Student: What is the target, and where does the binder sit?

Tutor: It is a PepSY domain-containing protein from Roseovarius. The site is mostly a face of strands, with many charged side chains around exposed tyrosines.

Student: Here is the target sequence: MKRIIALSLAILAGTATTTLATSSEISGTPDAAVVEQIKTNLADQGYEVRKVKTEDGMYETYAMKDGEKFEIYFDKDLNVVKTKSDD

And here is the starting 81-residue minibinder: SELERRILRLQRRYKKRYKPFWKRDDEIVRAHRNQGLPDAEFNRRMNRLHARFGRYKRRYKRRLIRLEIALLAEILREANQ

Here is the predicted structure of the unmutated complex.
Amino acid sequence: MKRIIALSLAILAGTATTTLATSSEISGTPDAAVVEQIKTNLADQGYEVRKVKTEDGMYETYAMKDGEKFEIYFDKDLNVVKTKSDD
Amino acid sequence: SELERRILRLQRRYKKRYKPFWKRDDEIVRAHRNQGLPDAEFNRRMNRLHARFGRYKRRYKRRLIRLEIALLAEILREANQ
Repeated sequence: MKRIIALSLAILAGTATTTLATSSEISGTPDAAVVEQIKTNLADQGYEVRKVKTEDGMYETYAMKDGEKFEIYFDKDLNVVKTKSDD
Repeated sequence: SELERRILRLQRRYKKRYKPFWKRDDEIVRAHRNQGLPDAEFNRRMNRLHARFGRYKRRYKRRLIRLEIALLAEILREANQ
């Protein structure tokens, strides 16, 4: 609650990846193609993705980087909206 | 205020659940990488773990938001006195 660290939009804008069928209907089990796209983009930045799920109309991603645990939230266009660390 | 104390207690309870959640996540990963857990069972265990924590997290978020709204209303009332 003290600090919210937002990752820059450049993370997603640099991929030029076409988003598959995502819309305002982010719910249920995320599409495998979306999961793989998130995993690939974050792996390039040193993240190991543990799980991608849908929550509150966003993709909520649990990931690990350098021994630290992160929750990374993506919108329907796969822009990073919010990042939380374990602390 | 009482609302501030309730928020802090709620946040503390959430933190106590967050650490064992990640500990279990790490255990499942280690079982997969080091102990031969098949991909299908790895996925089943991860899905179950994250679904359980997700349900708890949604409850926590709803309670936190309600308390934060109540606290904001209290602050605004006191500022108008």

Tutor: Two binder helices lie across that face. All structures and binding effects here are computed, with no experimental test. Each variant carries swaps in the binder and is compared with the parent sequence, the best design so far.

Student: What happens with glycine 54 to leucine and lysine 61 to asparagine?

Tutor: Predicted affinity decreases sharply, and the binder has no reliable placement. In the parent, Gly54 grazes target Lys53 and Lys61 forms a salt bridge with target Asp56. Leucine may crowd the interface, while asparagine removes the pairing charge.

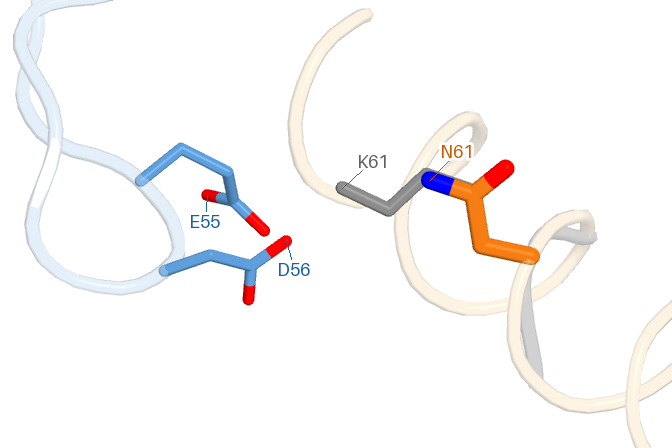
Lysine 61 to asparagine, overlaid on the parent pose near target Glu55 and Asp56, with the old side chain gray, the new orange and target residues blue. In every panel, a dashed line is a polar contact in that particular model; the text counts only contacts that most of the models share.

Student: And glutamine 11 to leucine, tryptophan 22 to phenylalanine and aspartate 26 to serine?

Tutor: That is a large predicted loss, with the pose uncertain. Gln11 has no steady contact, but Trp22 rests against target Arg50, Tyr62 and Lys69, and Asp26 pairs with that arginine. A smaller ring and a missing charge could both matter.

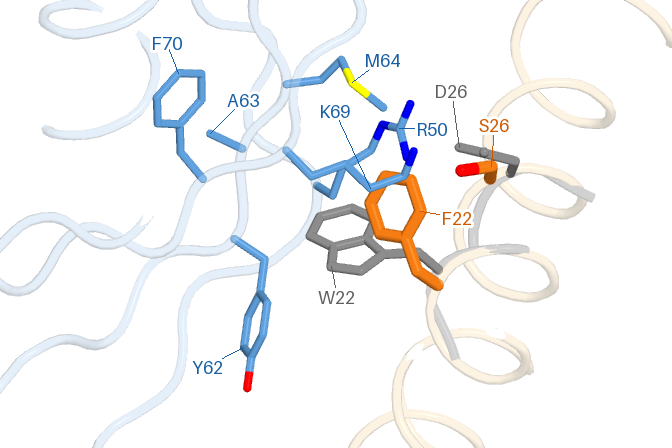
Tryptophan 22 to phenylalanine and aspartate 26 to serine, overlaid near target Arg50, Tyr62 and Lys69.

Student: How about aspartate 25 to asparagine, valine 29 to alanine and asparagine 47 to methionine?

Tutor: The variant ranks far worse and finds no dependable pose. Asp25 and Val29 normally lie against target Arg50, the aspartate forming a salt bridge, while Asn47 hydrogen-bonds to target Lys51. The swaps remove charge, bulk and a polar amide at once.

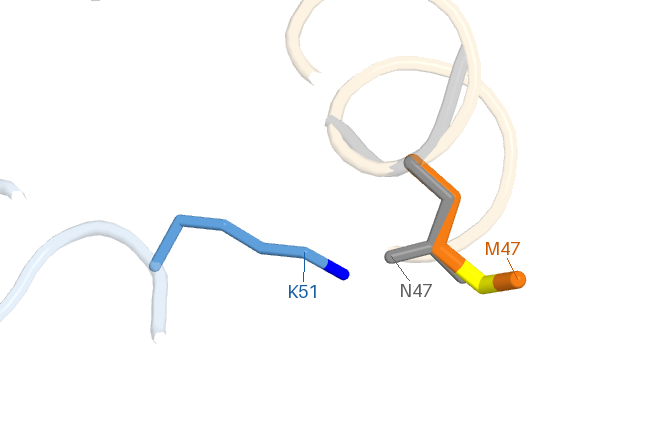
Asparagine 47 to methionine, overlaid near target Lys51.

Student: What about phenylalanine 21 to tyrosine with arginine 33 to lysine?

Tutor: They are predicted to weaken binding greatly, leaving the placement unresolved. Phe21 sits against target Tyr62, and Arg33 pairs with target Glu48. Both swaps are conservative, but an added hydroxyl or a shorter reach may fit poorly.

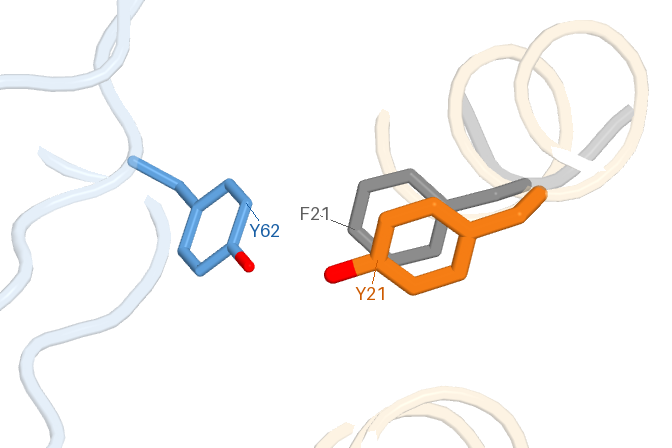
Phenylalanine 21 to tyrosine, overlaid near target Tyr62.

Student: Next, tyrosine 14 to leucine, tyrosine 18 to valine and arginine 33 to serine?

Tutor: The modelled interface deteriorates severely, with no trustworthy pose. Tyr14 only brushes target Glu71, while Tyr18 hydrogen-bonds to it and leans on target Asp86. Valine may be too short for that position, and serine cannot keep the salt bridge to target Glu48.

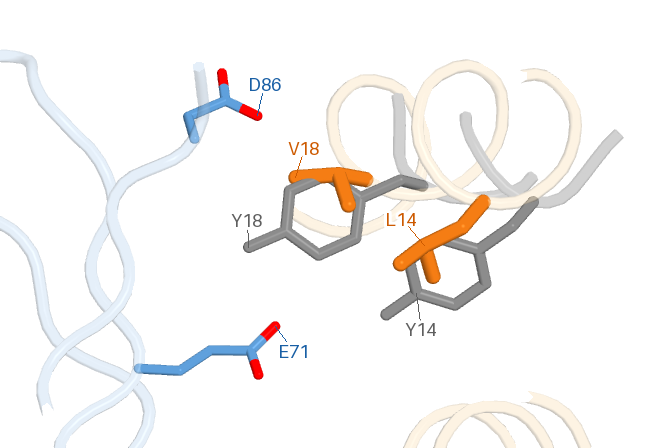
Tyrosine 18 to valine and tyrosine 14 to leucine, overlaid near target Glu71 and Asp86.

Student: And lysine 19 to arginine, methionine 46 to asparagine and histidine 50 to tyrosine?

Tutor: Predicted affinity increases greatly, and this becomes the parent sequence. Asn46 adds a hydrogen bond to target Lys51, where methionine had no steady contact. Tyr50 lies against target Lys51 and Tyr62 as histidine did, perhaps covering them better with its larger ring. Position 19 stays out of contact. Binder Asp25 loses its packing against target Arg50 but keeps the salt bridge, and binder Arg33 comes near that like charge. No single swap can take the credit.

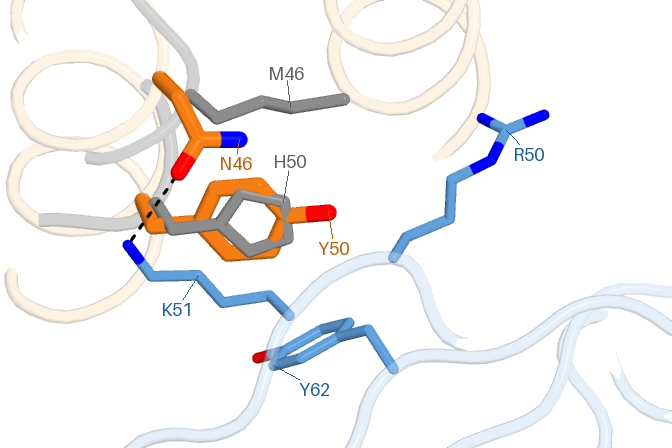
Histidine 50 to tyrosine and methionine 46 to asparagine beside target Arg50, Lys51 and Tyr62.

Student: What do tyrosine 18 to leucine and leucine 71 to valine do?

Tutor: They give a predicted gain, and both carry forward. Leu18 keeps the packing on target Asp86 but gives up the hydrogen bond to target Glu71, which therefore seems dispensable. Binder Lys57 also loses a hydrogen bond, to target Tyr62, and position 71 has no steady contact either way. The contacts don't explain the gain.

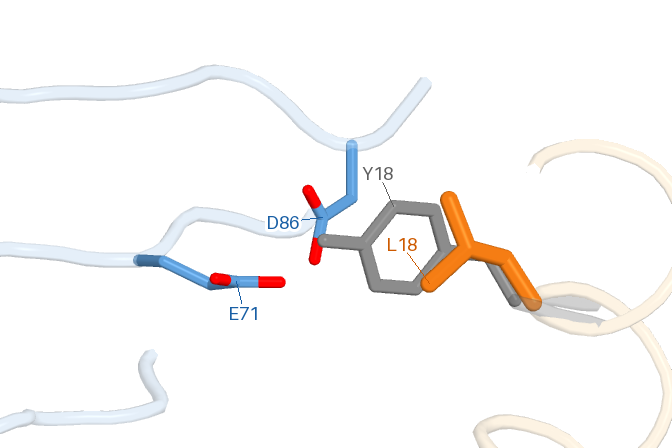
Tyrosine 18 to leucine near target Glu71 and Asp86, with the old binder laid onto the new pose.

Student: How do aspartate 25 to tyrosine, isoleucine 65 to tryptophan and glutamate 68 to phenylalanine fare?

Tutor: Far worse in the ranking, with no convincing placement. Tyrosine cannot replace Asp25's salt bridge to target Arg50. Ile65 has no steady contact and Glu68 only skims target Ser8, so large rings there might disturb the binder itself.

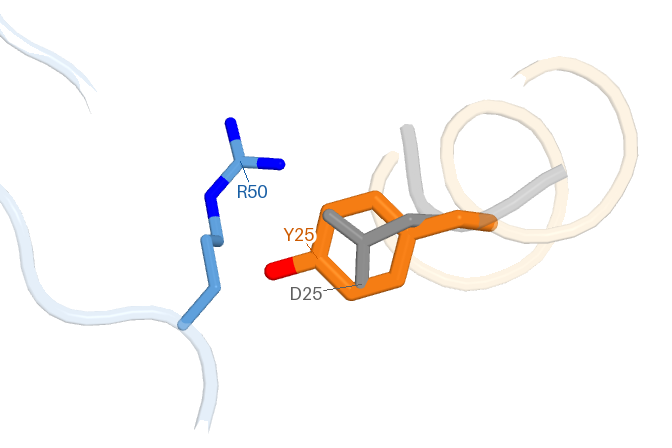
Aspartate 25 to tyrosine, overlaid near target Arg50.

Student: Suppose we take tyrosine 50 to histidine and arginine 63 to glutamate?

Tutor: Predicted affinity decreases steeply, and the pose becomes uncertain. Restoring histidine shrinks the ring against target Lys51 and Tyr62, which fits the idea that tyrosine helps. Arg63 has no steady contact, but reversing its charge could also contribute.

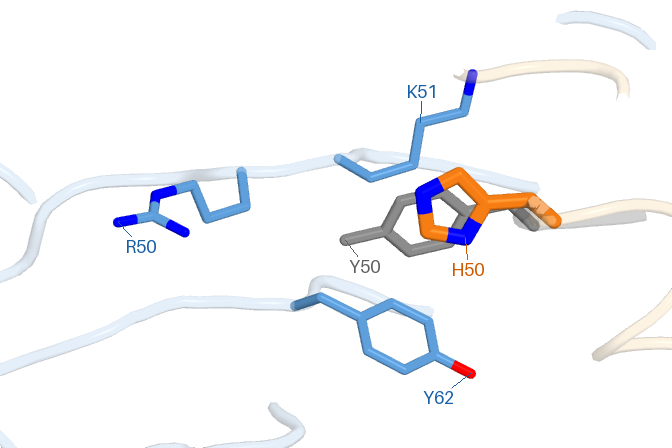
Tyrosine 50 to histidine, overlaid near target Arg50, Lys51 and Tyr62.

Student: And phenylalanine 21 to tryptophan with isoleucine 69 to leucine?

Tutor: The predicted loss is large. Trp21 still meets target Tyr62, position 69 remains out of contact, and binder Asp26 even gains a salt bridge to target Lys69. The bigger ring may fit less well, but the contacts show no clear cause.

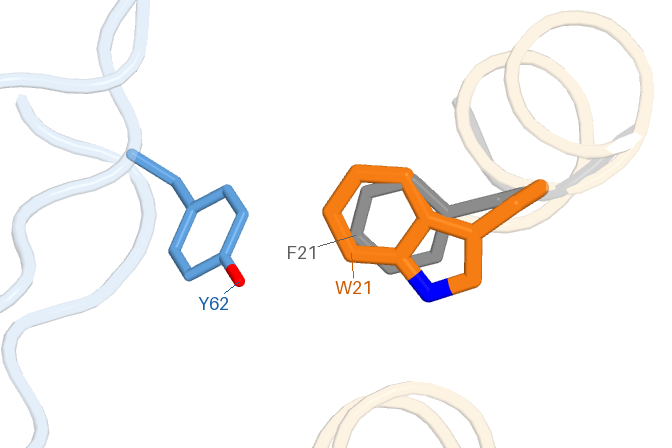
Phenylalanine 21 to tryptophan beside target Tyr62.

Student: What about aspartate 25 to glutamate and aspartate 26 to histidine?

Tutor: This pair is predicted to weaken binding greatly, and no reliable pose emerges. Both aspartates pair with target Arg50 in the parent. Glutamate keeps the charge but extends it farther, and histidine drops it, so the arginine may lose its close-fitting partners.

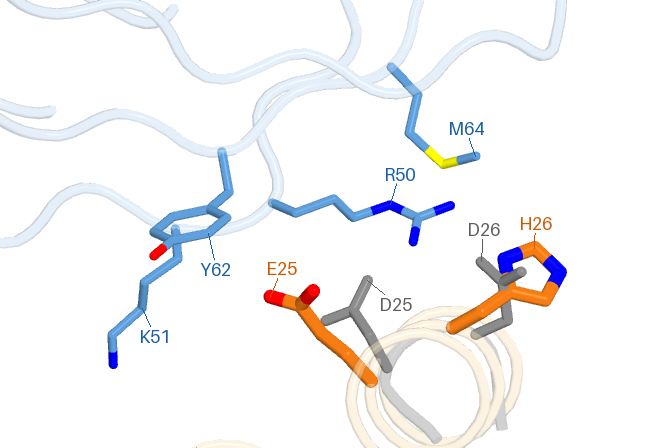
Aspartate 25 to glutamate and aspartate 26 to histidine, overlaid near target Arg50, Lys51, Tyr62 and Met64.

Student: Then phenylalanine 53 to valine and arginine 58 to asparagine?

Tutor: The modelled interface deteriorates markedly, and the binder shifts. Val53 presses on target Tyr62, which phenylalanine only grazed, but Asn58 hardly reaches target Glu55, the arginine's salt-bridge partner. Binder Lys61 picks up that glutamate, and new hydrogen bonds form with target Arg50 and Lys53. These apparently fail to compensate, especially as Leu18 and Phe21 lose their packing on the target.

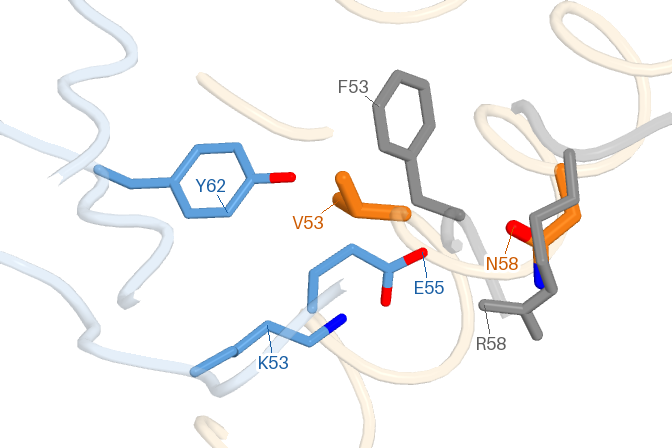
Arginine 58 to asparagine and phenylalanine 53 to valine near target Lys53, Glu55 and Tyr62.

Student: How about leucine 18 to serine and isoleucine 69 to valine?

Tutor: It ranks far worse. Ser18 loses leucine's contact with target Asp86, probably because it is too small, although binder Phe53 now settles against target Tyr62. Position 69 still has no steady contact, but an effect within the binder remains possible.

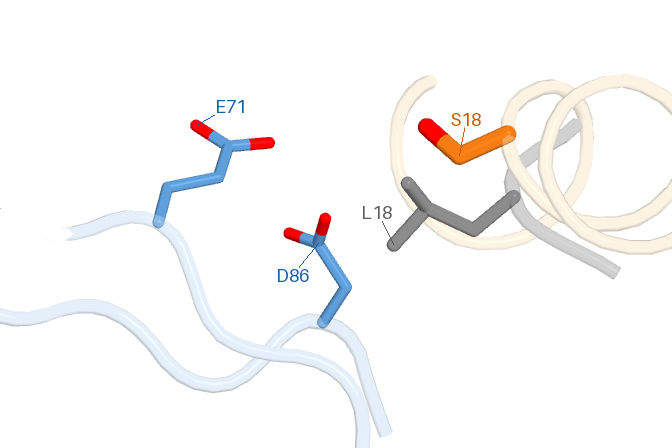
Leucine 18 to serine near target Glu71 and Asp86.

Student: And arginine 30 to asparagine with alanine 51 to aspartate?

Tutor: The modelled interface improves, making this the parent sequence. Neither position contacts the target steadily, before or after, but binder Trp22 gains packing against target Asp86. The effect may be indirect, perhaps through lowering the binder's considerable positive charge.

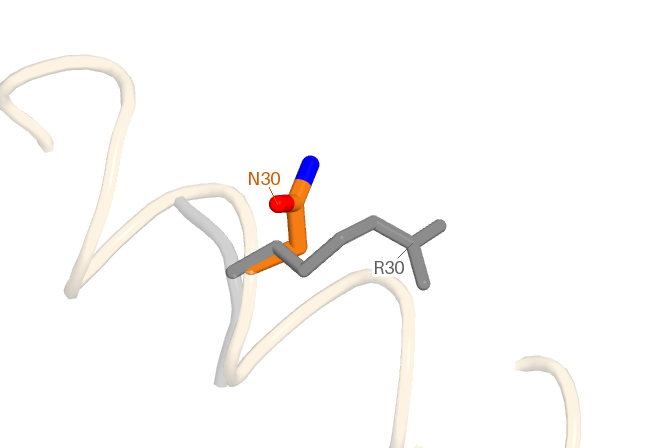
Arginine 30 to asparagine, with no target residue close enough to draw.

Student: What follows from aspartate 26 to leucine and phenylalanine 53 to tyrosine?

Tutor: A large predicted loss, with the placement in doubt. Leucine cannot form Asp26's salt bridge to target Arg50. Phe53 lies at the edge of target Tyr62, where an added hydroxyl might also be awkward.

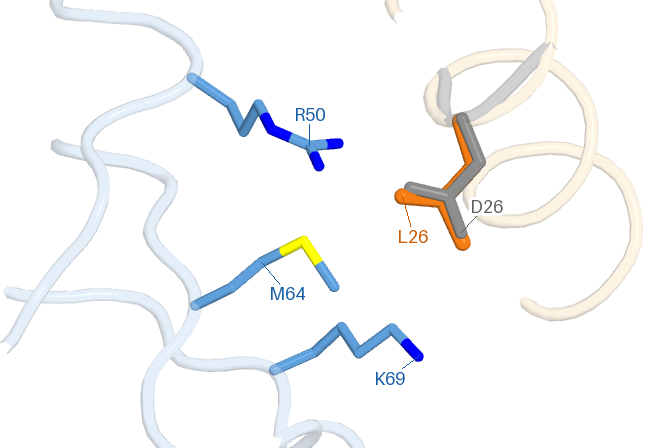
Aspartate 26 to leucine, overlaid near target Arg50, Met64 and Lys69.

Student: And leucine 18 to glutamine, aspartate 26 to glutamate and arginine 58 to leucine?

Tutor: Predicted affinity decreases substantially. Gln18 keeps the packing on target Asp86 and adds a hydrogen bond, but Glu26 pairs with target Lys69 instead of Arg50, and Leu58 loses target Glu55. Binder Lys61 takes up that glutamate, and the backbone of binder Tyr50 bonds to target Lys53. New polar contacts seem not to replace the original pairings.

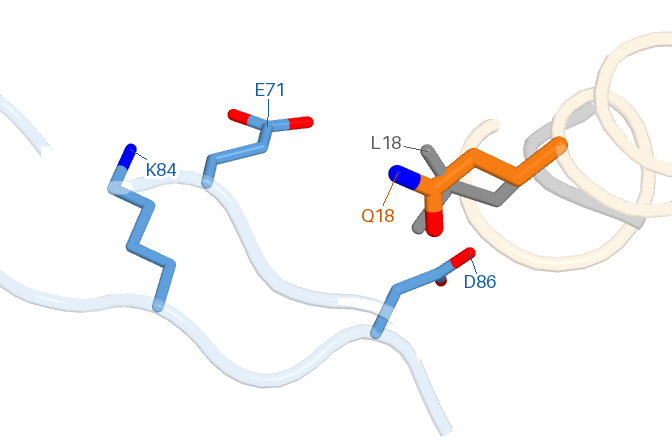
Leucine 18 to glutamine near target Glu71, Lys84 and Asp86.

Student: What about aspartate 26 to tyrosine, asparagine 47 to tyrosine and arginine 58 to histidine?

Tutor: The variant ranks far worse and has no dependable pose. Rings replace the parent's polar links to target Arg50, Lys51 and Glu55, and probably cannot match their charge or geometry.

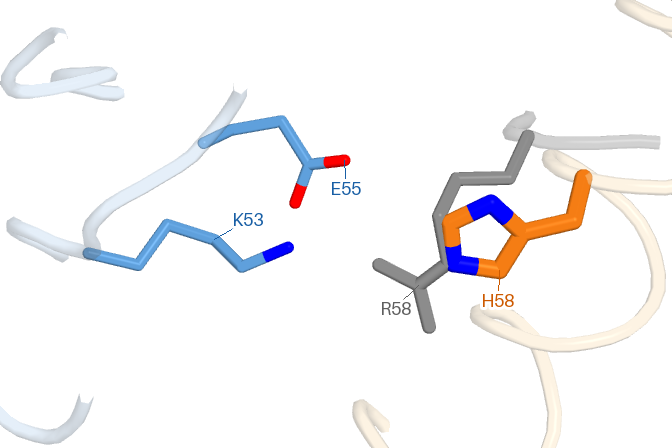
Arginine 58 to histidine, overlaid near target Lys53 and Glu55.

Student: Which design is best overall?

Tutor: The one carrying Leu18, Arg19, Asn30, Asn46, Tyr50, Asp51 and Val71. It ranks far better than the start, with a confidently predicted interface: SELERRILRLQRRYKKRLRPFWKRDDEIVNAHRNQGLPDAEFNRRNNRLYDRFGRYKRRYKRRLIRLEIAVLAEILREANQ

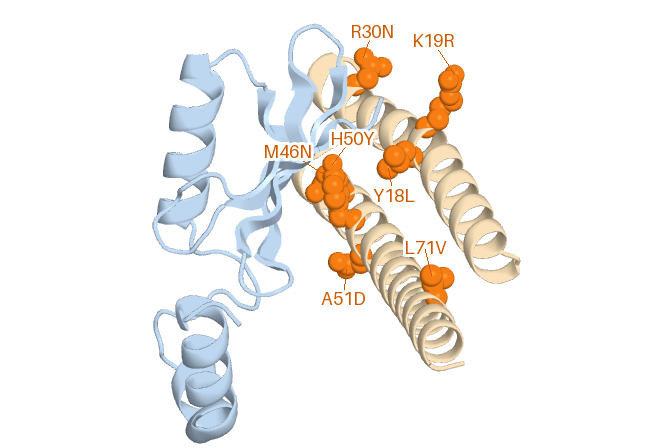
The final complex, with the target pale blue, the binder pale orange and side chains that differ from the start as orange spheres.

Student: So what does this target want from a binder?

Tutor: The predictions favor an aromatic core ringed by matched charges. Binder Phe21, Trp22 and Tyr50 cover target Tyr62, while Leu18 and Trp22 rest on target Asp86. Short acidic side chains at 25 and 26 hold target Arg50, with Val29 alongside, and asparagines at 46 and 47 hydrogen-bond to target Lys51. Long basic side chains meet the target's acids: binder Arg33 pairs with Glu48, Lys57 with Glu60 and Glu71, Arg58 with Glu55, and Lys61 with Asp56.

The predictions argue against replacing either aspartate, even with glutamate, removing the charge at 58, shrinking position 18 to serine or valine, or altering the core rings. Since the swaps always come in groups, these preferences are inferences, best supported at positions where several different replacements accompany a predicted loss.